Mutating a helical minibinder against a DUF2691 protein

A surface that mixes aromatic rings with charged groups poses a double problem: a binder must cover the nonpolar patches while leaving each nearby charge a partner or access to water. The site considered here, on a DUF2691 domain-containing protein from Sporomusaceae, is such a surface.

The target sequence is: MYRGIRFQIPNEYGKFIAGILEPIDCVNFEWRVDFHTEIWKSVNGKLGEELFPDSVIKGADFFDLINSNTYYLIFANIQAYPEGSTSQSRIHKYEDFIASECQIIMLVADSSYVDVYCKEPLLIEKMHENAKSKGFESLKYIDENDSRTGIFV

The starting binder, 67 residues long, is: QDPIEKIVDRMEQYMKDPEYAGEAYVMLQRLLKRLIKMKYNPEIIKRAEEVLAEFENSPLGKAVLNQ

A model of the two together, with the target as the first chain:
Amino acid sequence: MYRGIRFQIPNEYGKFIAGILEPIDCVNFEWRVDFHTEIWKSVNGKLGEELFPDSVIKGADFFDLINSNTYYLIFANIQAYPEGSTSQSRIHKYEDFIASECQIIMLVADSSYVDVYCKEPLLIEKMHENAKSKGFESLKYIDENDSRTGIFV
Amino acid sequence: QDPIEKIVDRMEQYMKDPEYAGEAYVMLQRLLKRLIKMKYNPEIIKRAEEVLAEFENSPLGKAVLNQ
């Protein structure tokens, strides 16, 4: 059983969140940005201000931020919750994710290494096809033999 | 202030909180390796090295890293 996908993105400024999440109807979720997230807008070819102004972001605002800006991903832990979710528990490991209301987690390490965990199997397939079509490198599925432990970093 | 220096400062603050300290330590180590490889501003590299070393020698750091 697949848990998600893993791949690499170029270490550069861009709109990679929008590219990765293109199959997702982002406006239908509430997005949460964990303290692991360091994503900065490009301003005149340099790092400017942080991309996300808050730790909890409405889907429409999230969509606008990831599509209207160019940014640099250093670290990311970005989570999609159903609208109206009241869950406040931190997700430290895969079992916490499964027990939570969170539907999607996108993790980025070192500006290049991306994991996307997702509960919906058909959505995993759509994200895999999207990543393949965009030419993201080292694309593979994450299954139950995933060696990642702890905080998803 | 340099955005990378802001990140280092934020990780230092998280290293004072037992709930987040271990995660912040790993994140700063990863960031530092990258800053050295890209030959980033040496004052900021030194700052990051000092933050890591101070934590490693602190009571909290010893407790976290020996777990």
């Amino acid at each position: 059983m697949y848990r998600g996908i893993r791949f690499q993105i170029p270490n550069e400024y861009g709109k990679f969140i929008a590219g990765i999440l293109e199959p997702i109807d982002c406006v239908n979720f509430e997005w949460r940005v964990d303290f692991h997230t360091e994503i900065w807008k490009s301003v005149n070819g340099k790092l400017g201000e942080e991309l996300f102004p808050d730790s909890v972001i409405k889907g429409a605002d999230f969509f606008d931020l990831i599509n209207s800006n160019t940014y640099y991903l250093i670290f990311a832990n970005i989570q999609a919750y159903p609208e109206g979710s009241t869950s406040q528990s931190r997700i430290h490991k895969y079992e916490d994710f499964i027990a939570s209301e969170c539907q999607i987690i996108m993790l980025v390490a070192d500006s290049s290494y991306v994991d996307v965990y997702c509960k919906e199997p058909l959505l995993i397939e759509k994200m895999h096809e999207n990543a393949k079509s965009k030419g993201f490198e080292s694309l593979k599925y994450i299954d139950e033999n995933d060696s990642r432990t702890g905080i998803f970093v | 202030q340099d955005p990378i220096e802001k990140i280092v400062d934020r990780m230092e603050q998280y290293m004072k909180d037992p709930e987040y300290a271990g995660e912040a330590y790993v994140m700063l180590q990863r960031l530092l390796k990258r800053l050295i490889k890209m030959k980033y501003n040496p004052e900021i590299i030194k700052r990051a090295e000092e933050v890591l070393a101070e934590f490693e020698n602190s009571p909290l750091g010893k407790a976290v890293l020996n777990q």

All structures, and all judgments of whether a mutation strengthens, weakens or preserves binding, come from calculation rather than measurement. The binder lays two helices across the target's strands and loops. Each trial makes one mutation in the parent sequence, meaning the best design so far, and is compared with it.

The first trial is Pro3→Met, in helix 1, where the proline rests against the target's Trp40 and Leu47. Computed binding goes down. The model cannot place this variant reliably, so its contacts are unknown, but a long, flexible side chain may fit less well than proline's compact ring.

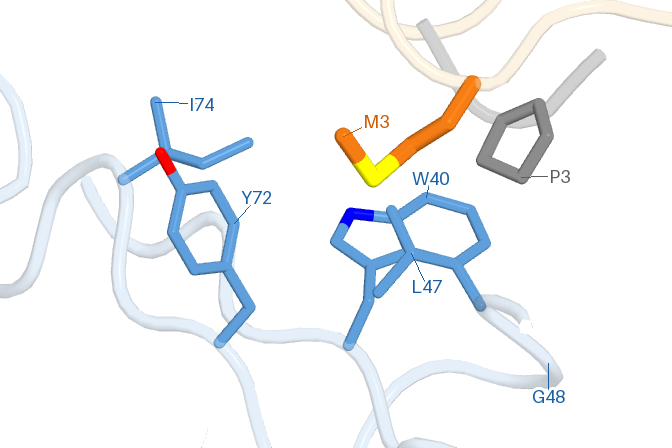
Pro3→Met near target Trp40 and Leu47, with the old side chain gray, the new one orange and target residues blue. Only one of the repeated predictions is pictured each time, with dashes for its possible hydrogen bonds; some don't hold up in repeat predictions, and the text doesn't count them.

Pro3→Trp offers the same target pair, Trp40 and Leu47, a broad indole ring. The calculation strongly disfavors it. No dependable bound structure emerges, and one plausible reading is that there is too little room for the ring.

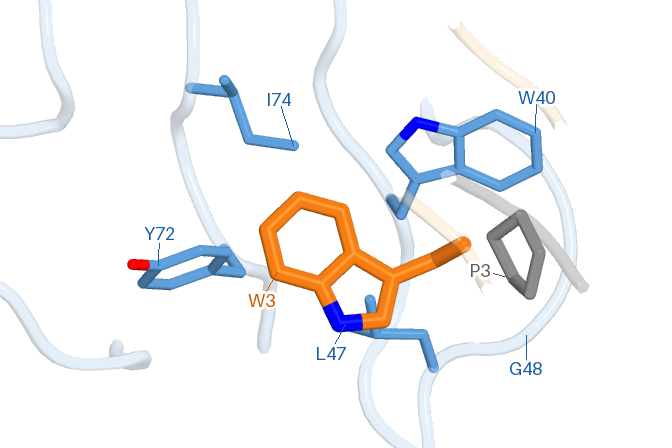
Pro3→Trp beside target Trp40, Leu47 and Gly48.

Ile4→Phe changes the next residue of helix 1, which only grazes the target's Ile74. Computed binding is essentially unchanged, and the parent sequence keeps isoleucine. The phenyl ring settles against Ile74, and the binder's Arg30 gains a hydrogen bond to the backbone of target Val153. Added contacts alone evidently do not guarantee a better design.

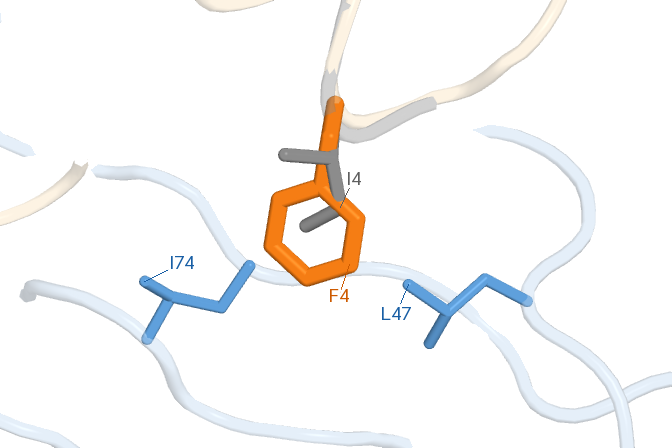
Ile4→Phe with target Leu47 and Ile74.

In helix 2, Met27→Arg replaces a side chain lying against the target's His36 and Phe75. Computed binding falls sharply. The variant has no trustworthy placement, perhaps because arginine would have to shed water and bury its charge against these rings.

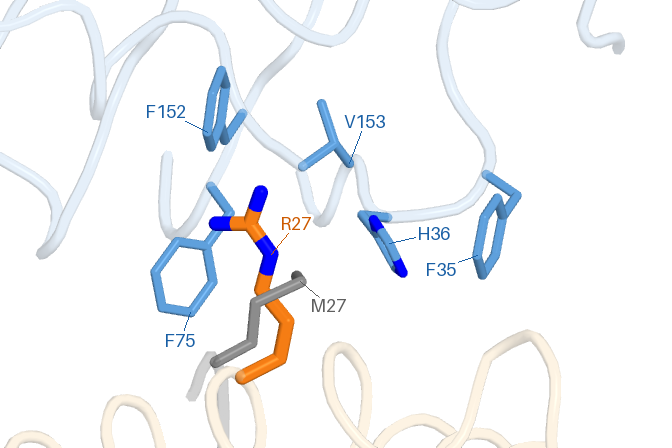
Met27→Arg among target His36, Phe75 and Val153.

Glu19→Leu alters a binder loop residue that just brushes the target's Arg90. It is heavily disfavored by the calculation, and the complex becomes uncertain. So light a contact does not explain the loss, although glutamate may supply longer-range attraction or help the loop keep its shape.

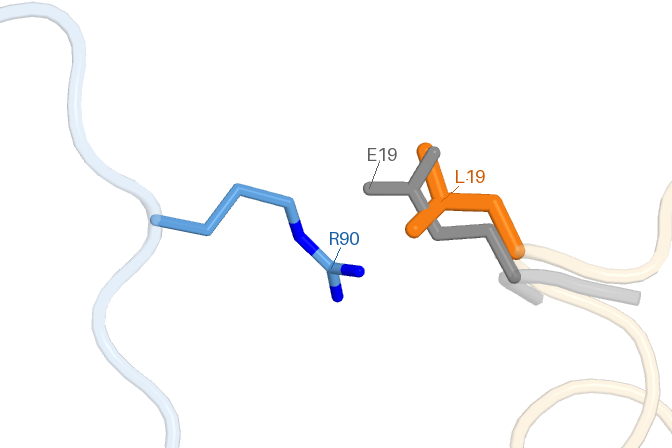
Glu19→Leu near target Arg90.

Arg34→His, in helix 2, exchanges a residue that hydrogen-bonds to the target's Asn11, Tyr72 and Ser111. Computed binding decreases. Histidine makes only glancing contact with those residues, probably because it lacks the reach and multiple hydrogen-bond donors of arginine.

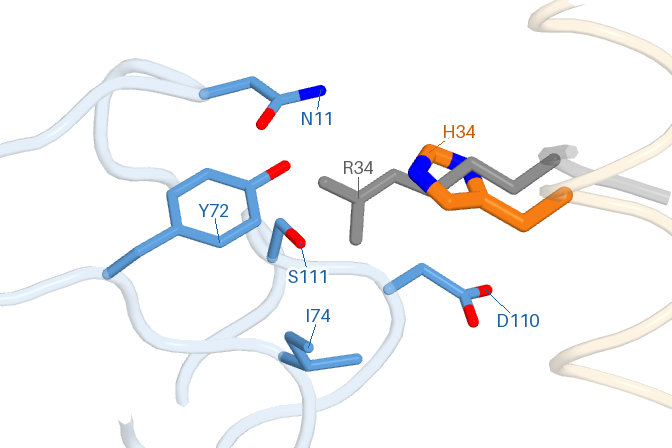
Arg34→His with target Asn11, Tyr72 and Ser111.

Pro3→Tyr puts a phenol where proline meets the target's Trp40 and Leu47. Computed binding drops steeply, with no reliable model of the complex. Both aromatic replacements fare worse than methionine, which suggests that rigid bulk is especially hard to accommodate here. Proline may also help define the start of the helix.

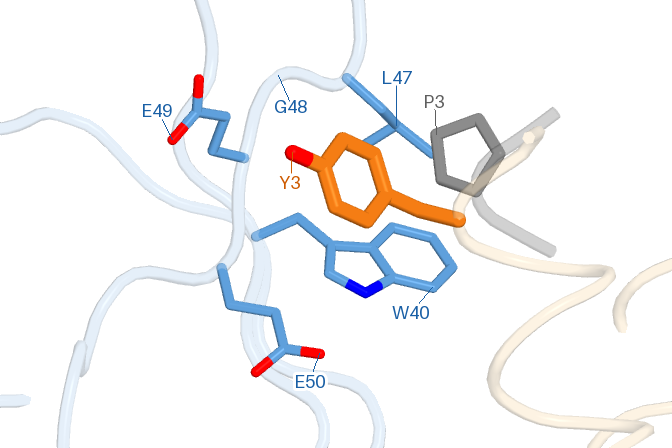
Pro3→Tyr beside target Trp40, Leu47 and Glu50.

Glu23→Ile replaces a helix 2 residue that leans on the target's Phe35 and His36 and forms a salt bridge with its Arg90. The calculation disfavors this by a wide margin. The new contacts cannot be read with confidence, but a nonpolar side chain would take away a charge partner from Arg90.

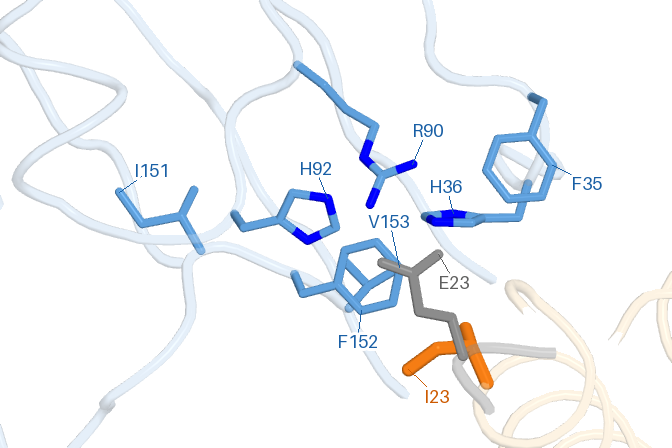
Glu23→Ile among target Phe35, His36 and Arg90.

Glu23→Ser trades the same glutamate, with its ring contacts and salt bridge, for a small polar residue. Computed binding goes down. Serine hydrogen-bonds to target His36 and touches both it and Phe152, but the bridge to Arg90 is gone. Retaining a polar interaction may be why it costs less than isoleucine.

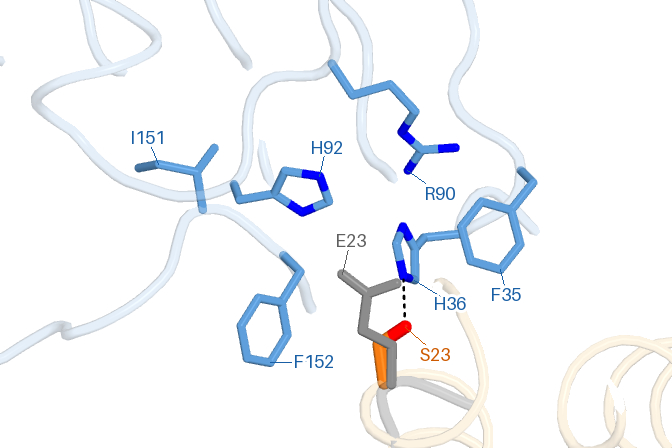
Glu23→Ser with target His36, Arg90 and Phe152.

Arg10→Leu changes the helix 1 residue that forms salt bridges with the target's Glu38 and Glu50. The result is a large fall in computed binding, and the binder's position is left in doubt. The likely cause is that leucine can pair with neither carboxylate.

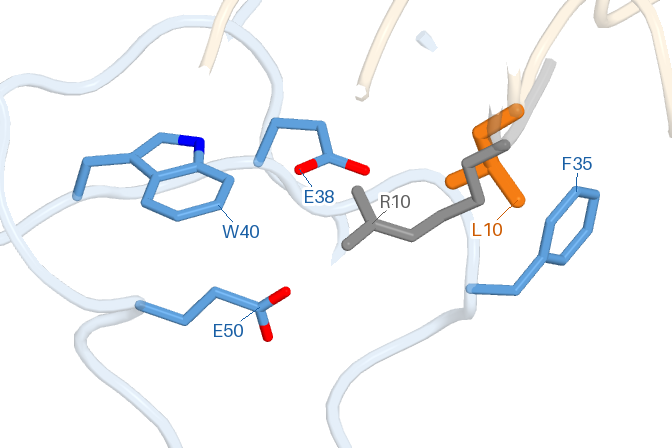
Arg10→Leu near target Glu38, Trp40 and Glu50.

Tyr20→Lys, in helix 2, replaces a ring that sits against the target's Phe35 and Arg90. The mutation is disfavored by the calculation. Lysine keeps the Phe35 contact but loses Arg90, plausibly through repulsion between like charges. Elsewhere, binder Tyr14 gains a hydrogen bond to the backbone of Phe35, while binder Glu23 loses its contact with that residue. The binder also loses the salt bridge from Arg30 to target Asp110 and the hydrogen bond from Arg34 to target Tyr72.

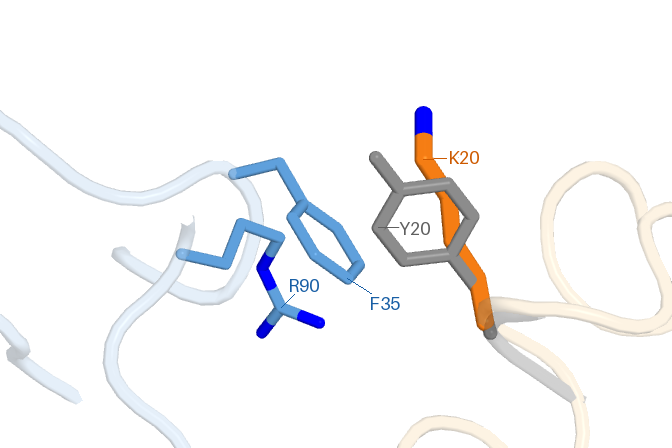
Tyr20→Lys with target Phe35 and Arg90.

Arg10→Lys puts a different positive group where arginine pairs with the target's Glu38 and Glu50. Computed binding goes far down, and no convincing complex is found. Since lysine fares poorly just as leucine does, charge alone seems insufficient. Arginine's broad guanidinium group may be needed to span both acids.

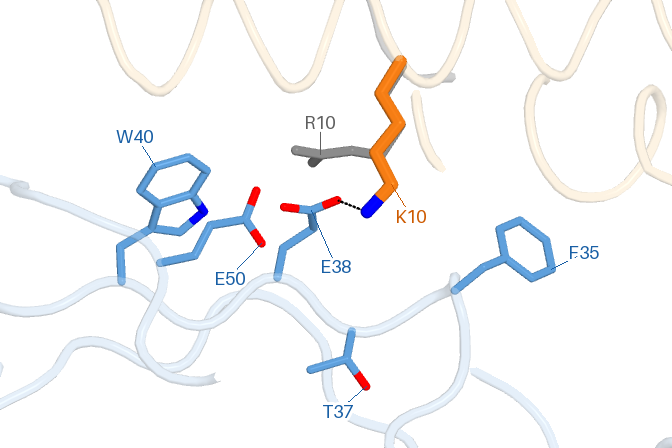
Arg10→Lys near target Glu38 and Glu50.

Ile7→Gln changes a helix 1 residue nestled against the target's Glu38 and Trp40. The calculation strongly disfavors it and leaves the bound arrangement unresolved. A polar amide is presumably a poorer cover for the tryptophan than a branched hydrocarbon.

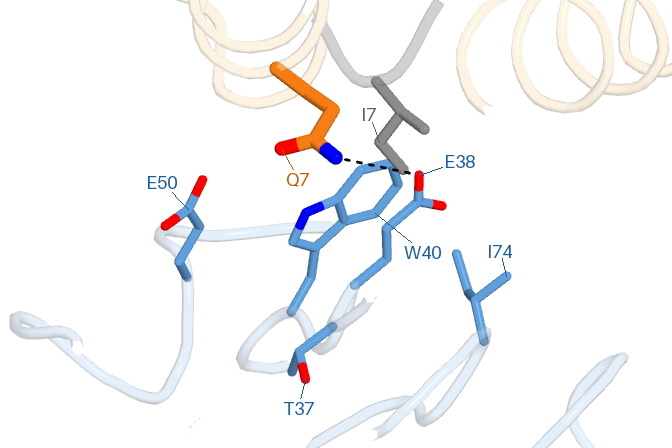
Ile7→Gln beside target Glu38 and Trp40.

Met27→Leu, still on the starting sequence, places a branched side chain where methionine meets the target's His36 and Phe75. Computed binding goes up, and this variant becomes the parent sequence. Leucine retains both contacts and also reaches target Val153. Unlike arginine it keeps the patch nonpolar, and it may fill the space with less flexibility to lose than methionine.

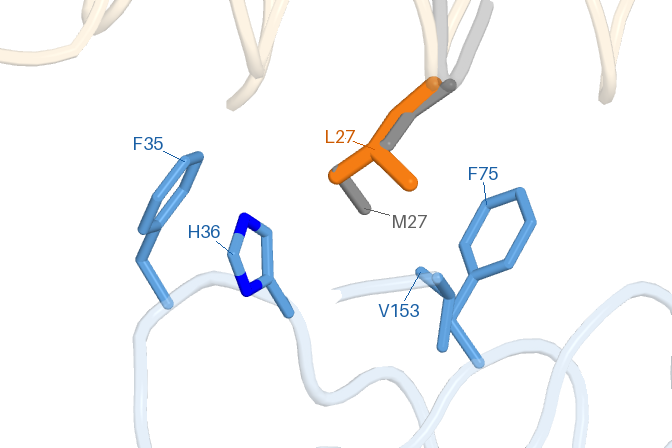
Met27→Leu among target His36, Phe75 and Val153.

Glu23→Lys reverses a charge in the parent sequence carrying Leu27, where the glutamate touches the target's Phe35, His36 and Phe152 and pairs with its Arg90. Computed binding declines sharply. There is no secure structure to inspect, but repulsion from Arg90 is likely, and the isoleucine, serine and lysine results all point to a preference for an acid here.

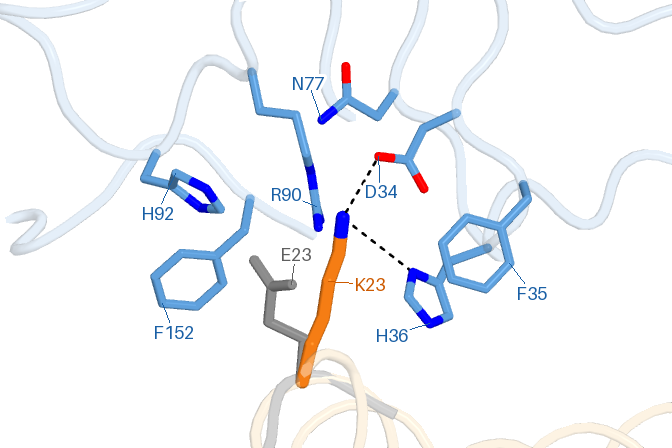
Glu23→Lys with target Phe35, His36, Arg90 and Phe152.

Ile4→Trp enlarges a residue that, in the current parent sequence, rests on the target's Leu47. The mutation is favored by the calculation and is carried forward. Tryptophan spans target Leu47, Tyr72 and Ile74, and binder Arg34 gains a hydrogen bond to the backbone of target Asp110. The indole probably covers this patch more fully than phenylalanine, though the comparison is imperfect because phenylalanine is tested only alongside Met27.

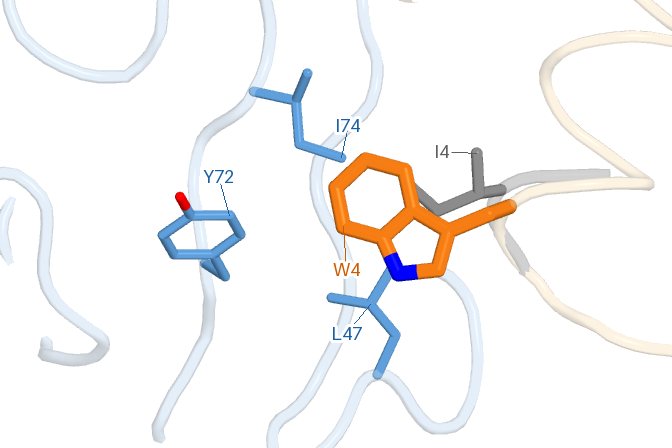
Ile4→Trp with target Leu47, Tyr72 and Ile74.

The best design overall is Ile4→Trp + Met27→Leu. Its computed binding is far better than that of the starting binder, and its interface is predicted with confidence.

Its sequence is: QDPWEKIVDRMEQYMKDPEYAGEAYVLLQRLLKRLIKMKYNPEIIKRAEEVLAEFENSPLGKAVLNQ

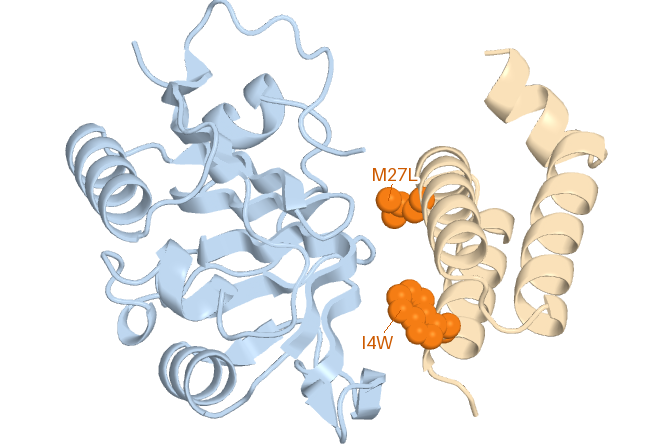
The whole final complex, with the target pale blue, the binder pale orange and the side chains from Ile4→Trp + Met27→Leu as orange spheres.

On helix 1, the predictions favor nonpolar side chains sized to their place: compact Pro3 against target Trp40 and Leu47, broad Trp4 across target Leu47, Tyr72 and Ile74, and branched Ile7 on target Trp40. On helix 2 they favor Leu27 against target His36 and Phe75, and the ring of Tyr20 against target Phe35 and Arg90.

Among the binder's charged residues, they favor Arg10 for target Glu38 and Glu50, Glu23 for target Arg90 with Glu19 retained nearby, and Arg34 for hydrogen bonds to target Tyr72, Ser111 and the Asp110 backbone. Binder Arg30 also pairs with Asp110 in the model, though no trial tests it. The changes to avoid, by these predictions, are added bulk at position 3, polar or charged groups in place of the residues at 7, 20 and 27, loss of the acids at 19 and 23, and shorter substitutes for the arginines at 10 and 34.